# Mutating a minibinder against the polymeric-immunoglobulin receptor

The starting design was a helical, 92-residue minibinder seated against the polymeric-immunoglobulin receptor. All structures and binding effects described here come from computation, not experiment.

Target sequence: KSPIFGPEEVNSVEGNSVSITCYYPPTSVNRHTRKYWCRQGARGGCITLISSEGYVSSKYAGRANLTNFPENGTFVVNIAQLSQDDSGRYKCGLGINSRGLSFDVSLEVLEHHHHHH

Starting binder: MKKIDLSGFTKEELIVIMALLSEQSSKGPYNVGMGRILSYIEKRAGNPEMTPKEAKKIYKSLPKEKKKIIDEILKENRKLYEKYKKEDLKKQ

The predicted pose of the binder on its target:
């Protein structure tokens, strides 16, 4: 059981926005540790899309942010203008990707026509 | 954080730093205060995995100047972790 907690599954529709909230114990160590949102890639590695120290992947430039709320032990990843290519498996966590405290999140973005009108 | 210049490191050498920091953190999230270094490395070299064994082998072959820079990074990470861990123990 990881002390990091978040949503196991997130569903949305093309064009919408999503907010993913991840929780961590607000110890001094954790408050000062890097927070990240990464996407599962080849070889089981997780490629950072956005992190608390200012990194933003080109795939997210202009449409995402990560905001830390250390008083409550949370950080929120906001992603706008979702596309089906955003569907995938992700982790939110603290420290170096996949090497500590993380929580697995599955994001599915459905085509607008299927939900609509 | 003091000025640590990584511009002379190759992509492989930057990955060594990330792997050694990861090994140092095996008991928890010891990457305290290292976020800017980790982001720089990821921007330059991506996020490929490297085993601690491979990283140590490459480290041993590096020029003395580069070894000293890596040693400084690892020392600072441990120092920051111990600082904040001590703060946490006082609050219990």
């Amino acid at each position: 059981k990881s002390p990091i907690f978040g949503p196991e599954e997130v569903n949305s529709v093309e064009g919408n926005s999503v907010s993913i909230t991840c929780y961590y114990p607000p110890t001094s160590v954790n408050r000062h540790t890097r927070k990240y949102w990464c996407r599962q890639g080849a070889r089981g590695g997780c490629i950072t899309l956005i992190s608390s120290e200012g990194y933003v992947s080109s795939k997210y430039a202009g449409r995402a942010n990560l905001t830390n709320f250390p008083e409550n032990g949370t950080f929120v990843v906001n992603i706008a203008q979702l596309s089906q290519d955003d569907s995938g498996r992700y982790k939110c966590g603290l420290g170096i990707n996949s090497r500590g405290l993380s929580f697995d999140v599955s994001l599915e973005v459905l085509e607008h026509h299927h939900h609509h009108h | 954080m003091k000025k640590i210049d990584l511009s002379g490191f190759t992509k492989e050498e930057l990955i060594v730093i990330m792997a050694l920091l990861s090994e140092q953190s095996s008991k928890g999230p010891y990457n305290v205060g290292m976020g800017r270094i980790l982001s720089y490395i990821e921007k330059r070299a991506g996020n490929p995995e490297m085993t601690p064994k491979e990283a140590k082998k490459i480290y041993k072959s590096l020029p003395k100047e580069k070894k000293k820079i890596i040693d400084e990074i690892l020392k600072e990470n441990r120092k920051l972790y111990e600082k904040y861990k001590k703060e946490d123990l006082k609050k219990q």

Helix 1 and the following loop lay against target I96. In helix 2, E42 formed a salt bridge with target R34. Helix 4 covered target S28, V29 and H32, with D88 hydrogen bonding to the backbone there. Residues belong to the binder unless marked as the target's. Each design was made from the running best and compared with it.

## Around target I96 and V29

Binding was evaluated for N31P, R36Y, E49Q and Y84F, which together were predicted to help. F84 kept the tyrosine's packing on target S28, V29 and H32 without the hydroxyl. P31 stayed on target I96 and may have stiffened the loop, while Y36 and Q49 only grazed the target. No single mutation could be credited, and all four were carried forward.

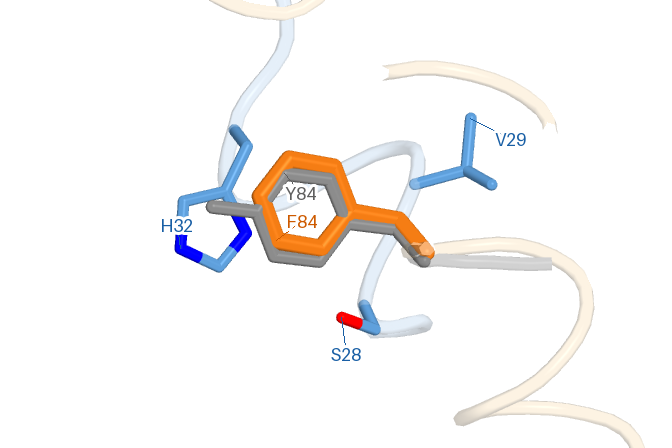
Y84F beside target S28, V29 and H32, with the old side chain gray, the new one orange and target residues blue. The close-ups each come from a single predicted structure, whose polar contacts are dashed; the text follows the consensus of the predictions, so the two can differ.

The M18K, S25E variant was expected to gain affinity. S25 had hardly reached the target, whereas E25 packed along target G95, I96 and N97 and hydrogen bonded to the backbone of the last two. A carboxylate is well suited to accepting such bonds from backbone amides. K18 also settled against target I96, and this design became the running best.

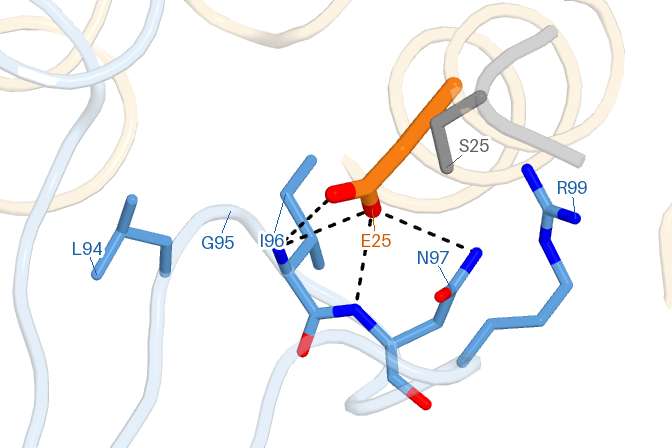
S25E with target L94, G95, I96, N97 and R99.

When the binder took on S26D, P31A, F84V and K85N, its predicted engagement was severely impaired. D26 gained a salt bridge to target R99 and N85 met target V29, but A31 lost target G95 and V84 lost target H32. The smaller side chains probably gave up more than the new contacts repaid.

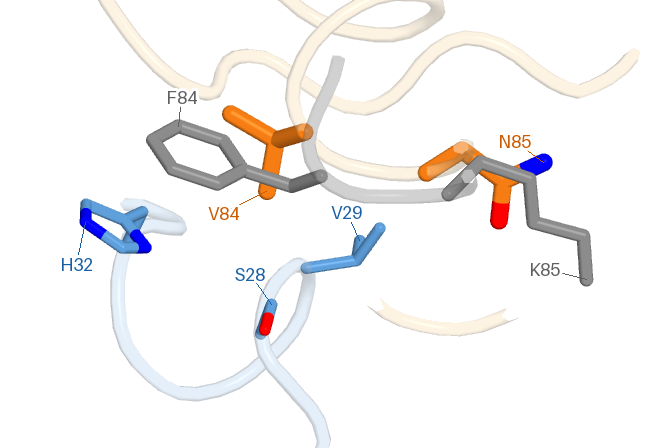
F84V and K85N near target S28, V29 and H32.

If you made E25H, G33H, L38Q and F84L, predicted binding went down sharply. No reliable pose emerged, so only the old contacts offered clues. The mutations removed the carboxylate at 25 and the ring at 84, added bulk beside target H32, and put a polar group where L38 had covered target R34 and I96.

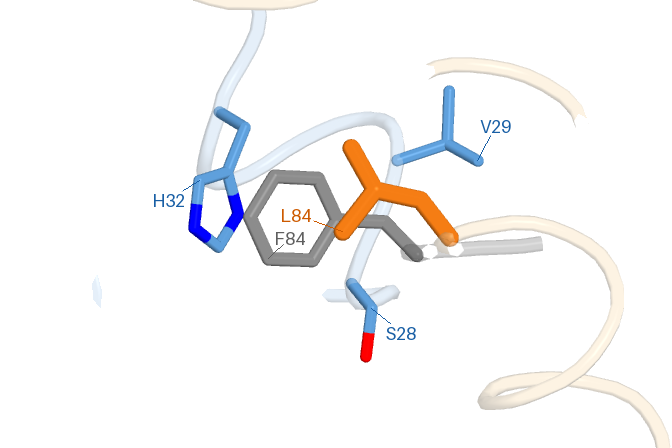
F84L with target S28, V29 and H32.

## Helices 1 and 4

Binding was evaluated for E25K and V32A, a pair predicted to hurt it. K25 lost the glutamate's backbone hydrogen bonds and brought a positive charge near target R99, where repulsion was likely. A32 only brushed target H32, against which valine had packed.

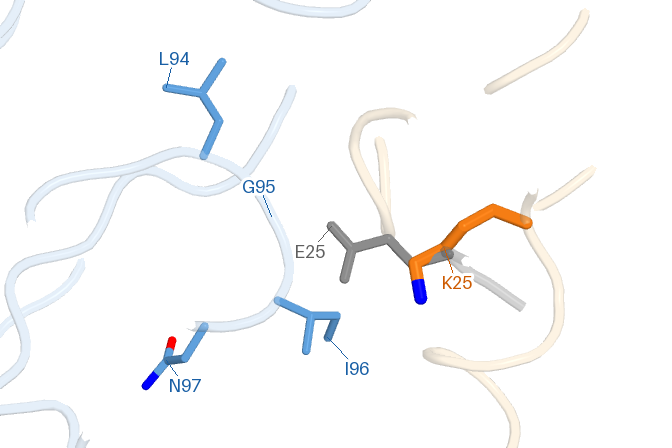
E25K beside target L94, G95, I96 and N97.

The D88S, K91N variant was expected to lose much of its affinity, and the complex could not be modelled with confidence. Removing the positive charge of K91 from beside target R31 should have been harmless. The likelier cost was D88, whose hydrogen bonds to target S28 and V29 a short, neutral serine might not reproduce.

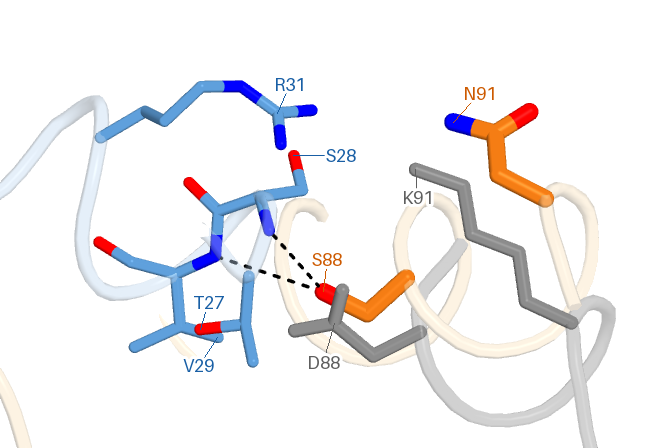
D88S and K91N near target T27, S28, V29 and R31.

With E25R, Y30V, P31R and D88E, the binder's modelled engagement was badly impaired, leaving its position uncertain. Y30 had rested on target L101 and P31 on target G95 and I96. Besides altering these contacts and both hydrogen-bonding acids, the design added two arginines facing a surface that already carried several.

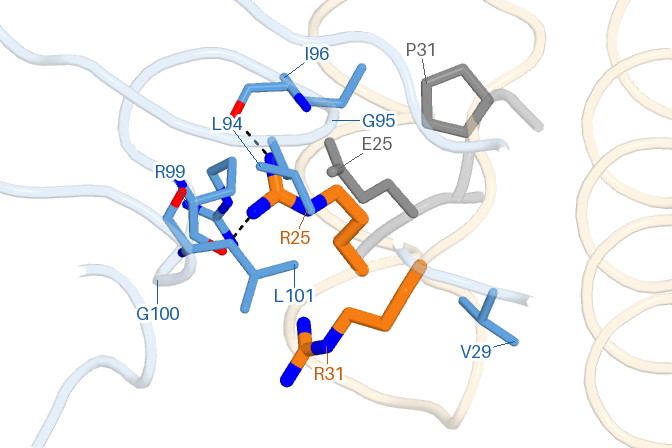
E25R and P31R among target V29, L94, G95, I96, R99, G100 and L101.

If you made E25Q and E87L, computed binding dropped. Q25 kept a hydrogen bond to the backbone of target I96 and reached target L101, but lost the bond to target N97. An amide was apparently only a partial substitute for the carboxylate. L87 also gave up the hydrogen bond to target S28, so either mutation could have mattered.

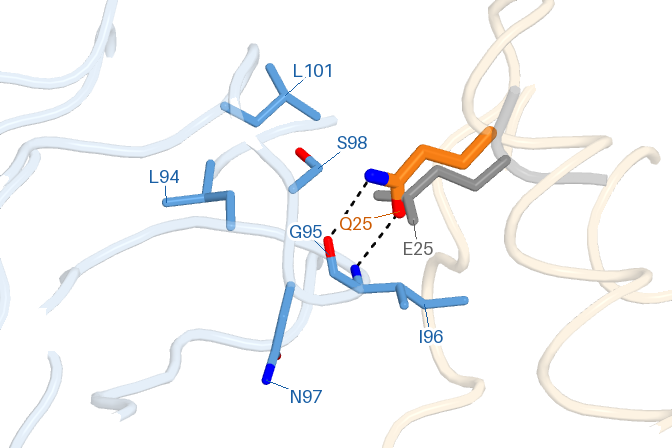
E25Q with target L94, G95, I96, N97, S98 and L101.

## The loops on either side of helix 2

Binding was evaluated for K27W, Y30I, N47L and Y81E, which were predicted to hurt it greatly. K27 had made no lasting contact, while W27 spread over target K1, V29, T33, L94 and L101. However, the binder shifted, and I30 moved toward target R34. L47 lost the hydrogen bond to target T48, and E81 retreated from target V29. The bulky tryptophan may have gained its contacts by displacing others.

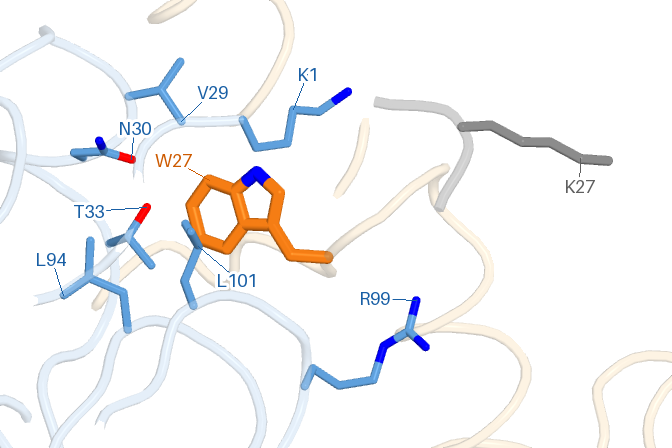
K27W with target K1, V29, N30, T33, L94, R99 and L101, the old binder laid onto the new pose.

The Y36K, N47F, D88E, K91R variant was expected to lose affinity heavily, and it yielded no dependable pose. Y36 had contributed little contact, and R91 retained a positive charge. More plausible causes were F47, which lacked the amide that had met target T48, and E88, whose extra methylene could have misplaced the carboxylate.

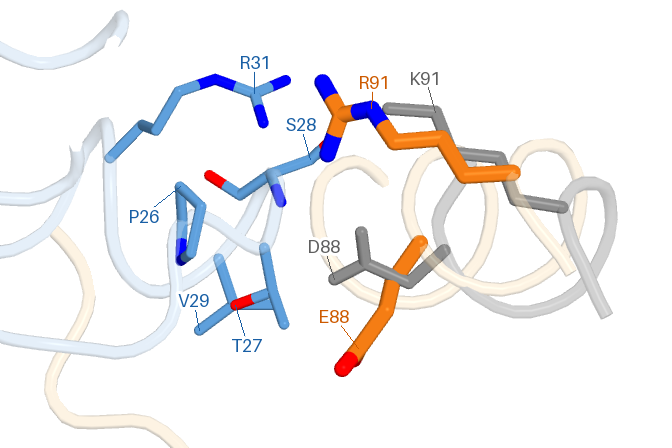
D88E and K91R near target P26, T27, S28, V29 and R31, the variant laid onto the earlier design's pose.

When the binder took on E25T, K43R, N47D and D88E, its predicted engagement was again strongly impaired, with no trustworthy placement. K43 had packed on target Y55, and N47 on target I47 and T48. Even mutations that look conservative can disturb hydrogen bonds: D47 lacked asparagine's donor group, and E88 changed the acid's reach. T25 was probably too short to replace glutamate.

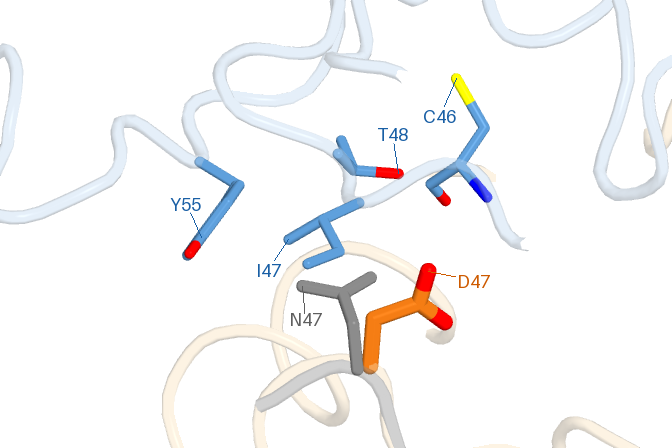
N47D beside target C46, I47, T48 and Y55, the variant laid onto the earlier design's pose.

If you made Y30L and Y36K, predicted binding went up. L30 kept the tyrosine's contact with target L101 and added target V29, both good partners for an aliphatic side chain. K36 packed on target E53, a complementary charge that Y36 had only skimmed. The loop also fitted more closely, with P31 making a backbone hydrogen bond to target R34. Both mutations entered the running best.

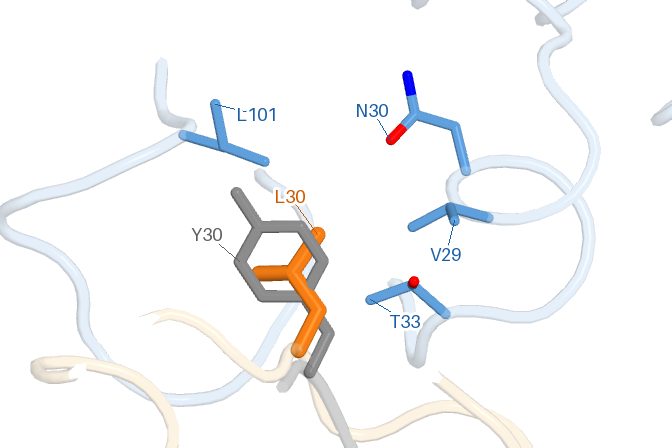
Y30L with target V29, N30, T33 and L101.

Binding was evaluated for P31N and F84Y, which restored two starting residues and were predicted to hurt. Y84 touched the same target residues as F84. N31 kept target I96 but lost target T33, G95 and the backbone bond to target R34. This pointed to proline as a support for the loop's shape, although the two mutations were not separated.

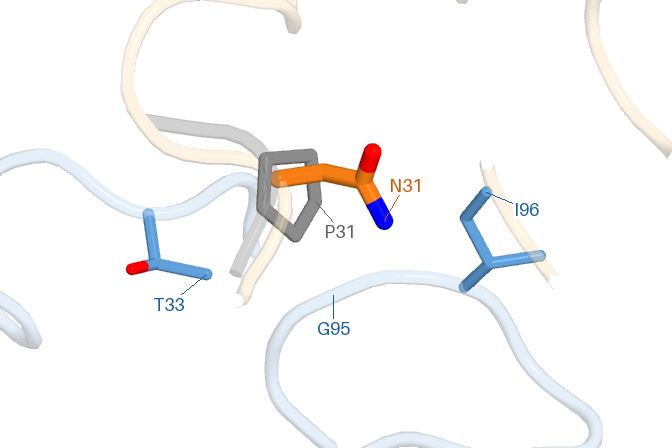
P31N beside target T33, G95 and I96.

## Charged residues along the helices

The S22N, E42F, N47P, K85L variant was expected to lose a great deal of affinity, and its pose was unresolved. S22 had sat against target I96, while K85 was peripheral. Phenylalanine could not replace E42's salt bridge to target R34 or its hydrogen bond to target S51. Nor could proline be expected to supply N47's hydrogen bonds to target T48 and Y55.

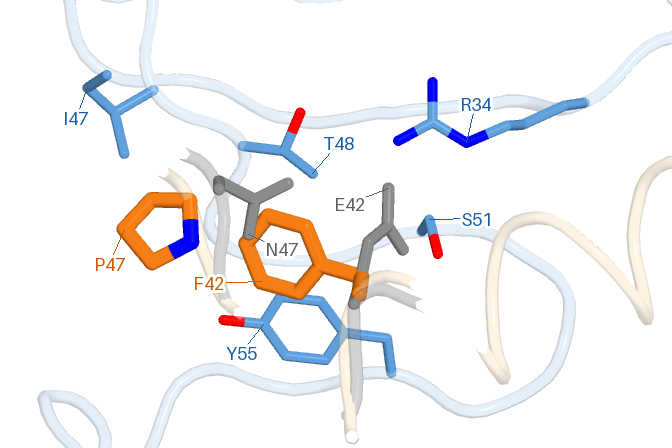
E42F and N47P with target R34, I47, T48, S51 and Y55, the variant laid onto the earlier design's pose.

Once the binder took on K18L and E87V, its computed engagement was greatly impaired. L18 still packed on target I96 and removed a positive charge near target R34. V87 traded the hydrogen bond to target S28 for packing, and S22, S26 and P31 lost contacts. These modest changes did not fully explain so large a fall.

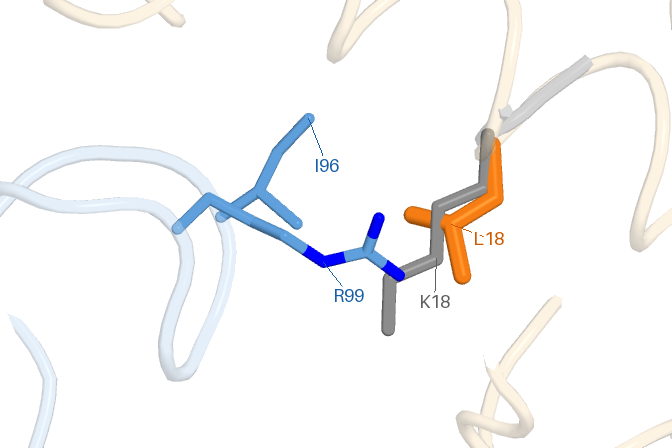
K18L near target I96 and R99, the old binder laid onto the new pose.

If you made K85P and D88Y, predicted binding fell steeply, and no convincing pose was found. K85 had scarcely met target V29, but proline could have kinked helix 4. Tyrosine put a large ring where the aspartate had hydrogen bonded to target S28 and V29.

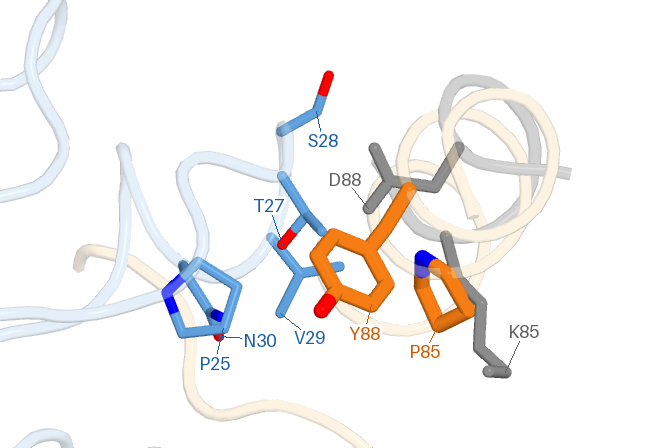
D88Y and K85P near target P25, T27, S28, V29 and N30, the variant laid onto the earlier design's pose.

## What the target wants

The best design overall was the one that added Y30L and Y36K. Relative to the start it carried M18K, S25E, Y30L, N31P, R36K, E49Q and Y84F. It had a confidently modelled interface and was predicted to bind far better.

Final binder: MKKIDLSGFTKEELIVIKALLSEQESKGPLPVGMGKILSYIEKRAGNPQMTPKEAKKIYKSLPKEKKKIIDEILKENRKLYEKFKKEDLKKQ

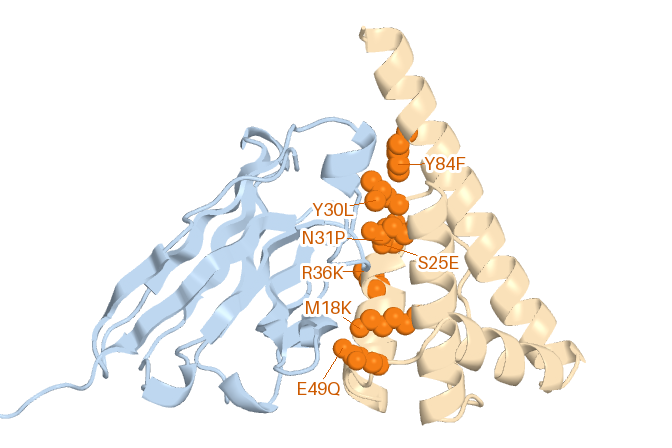
The final complex, with the target pale blue, the binder pale orange and side chains that differ from the start as orange spheres.

The predictions favored acids that reached exposed target backbone: glutamate at 25 for target I96 and N97, and aspartate at 88 for target S28 and V29. Every design that replaced either fared worse, though always with other mutations present. They also favored keeping E87 by target S28, E42 by target R34, and N47 by target T48 and Y55.

Between these polar anchors, the predictions favored close nonpolar packing: leucine at 30 on target V29 and L101, proline at 31 on target T33, G95 and I96, leucine at 38 on target I96, and an aromatic ring at 84 on target H32. Lysine suited position 36 beside target E53, and was retained at 18 despite nearby target R34.

They disfavored positive charge at 25, smaller side chains at 32 and 84, hydrophobic replacements for the hydrogen-bonding residues, and added bulk that shifted the pose.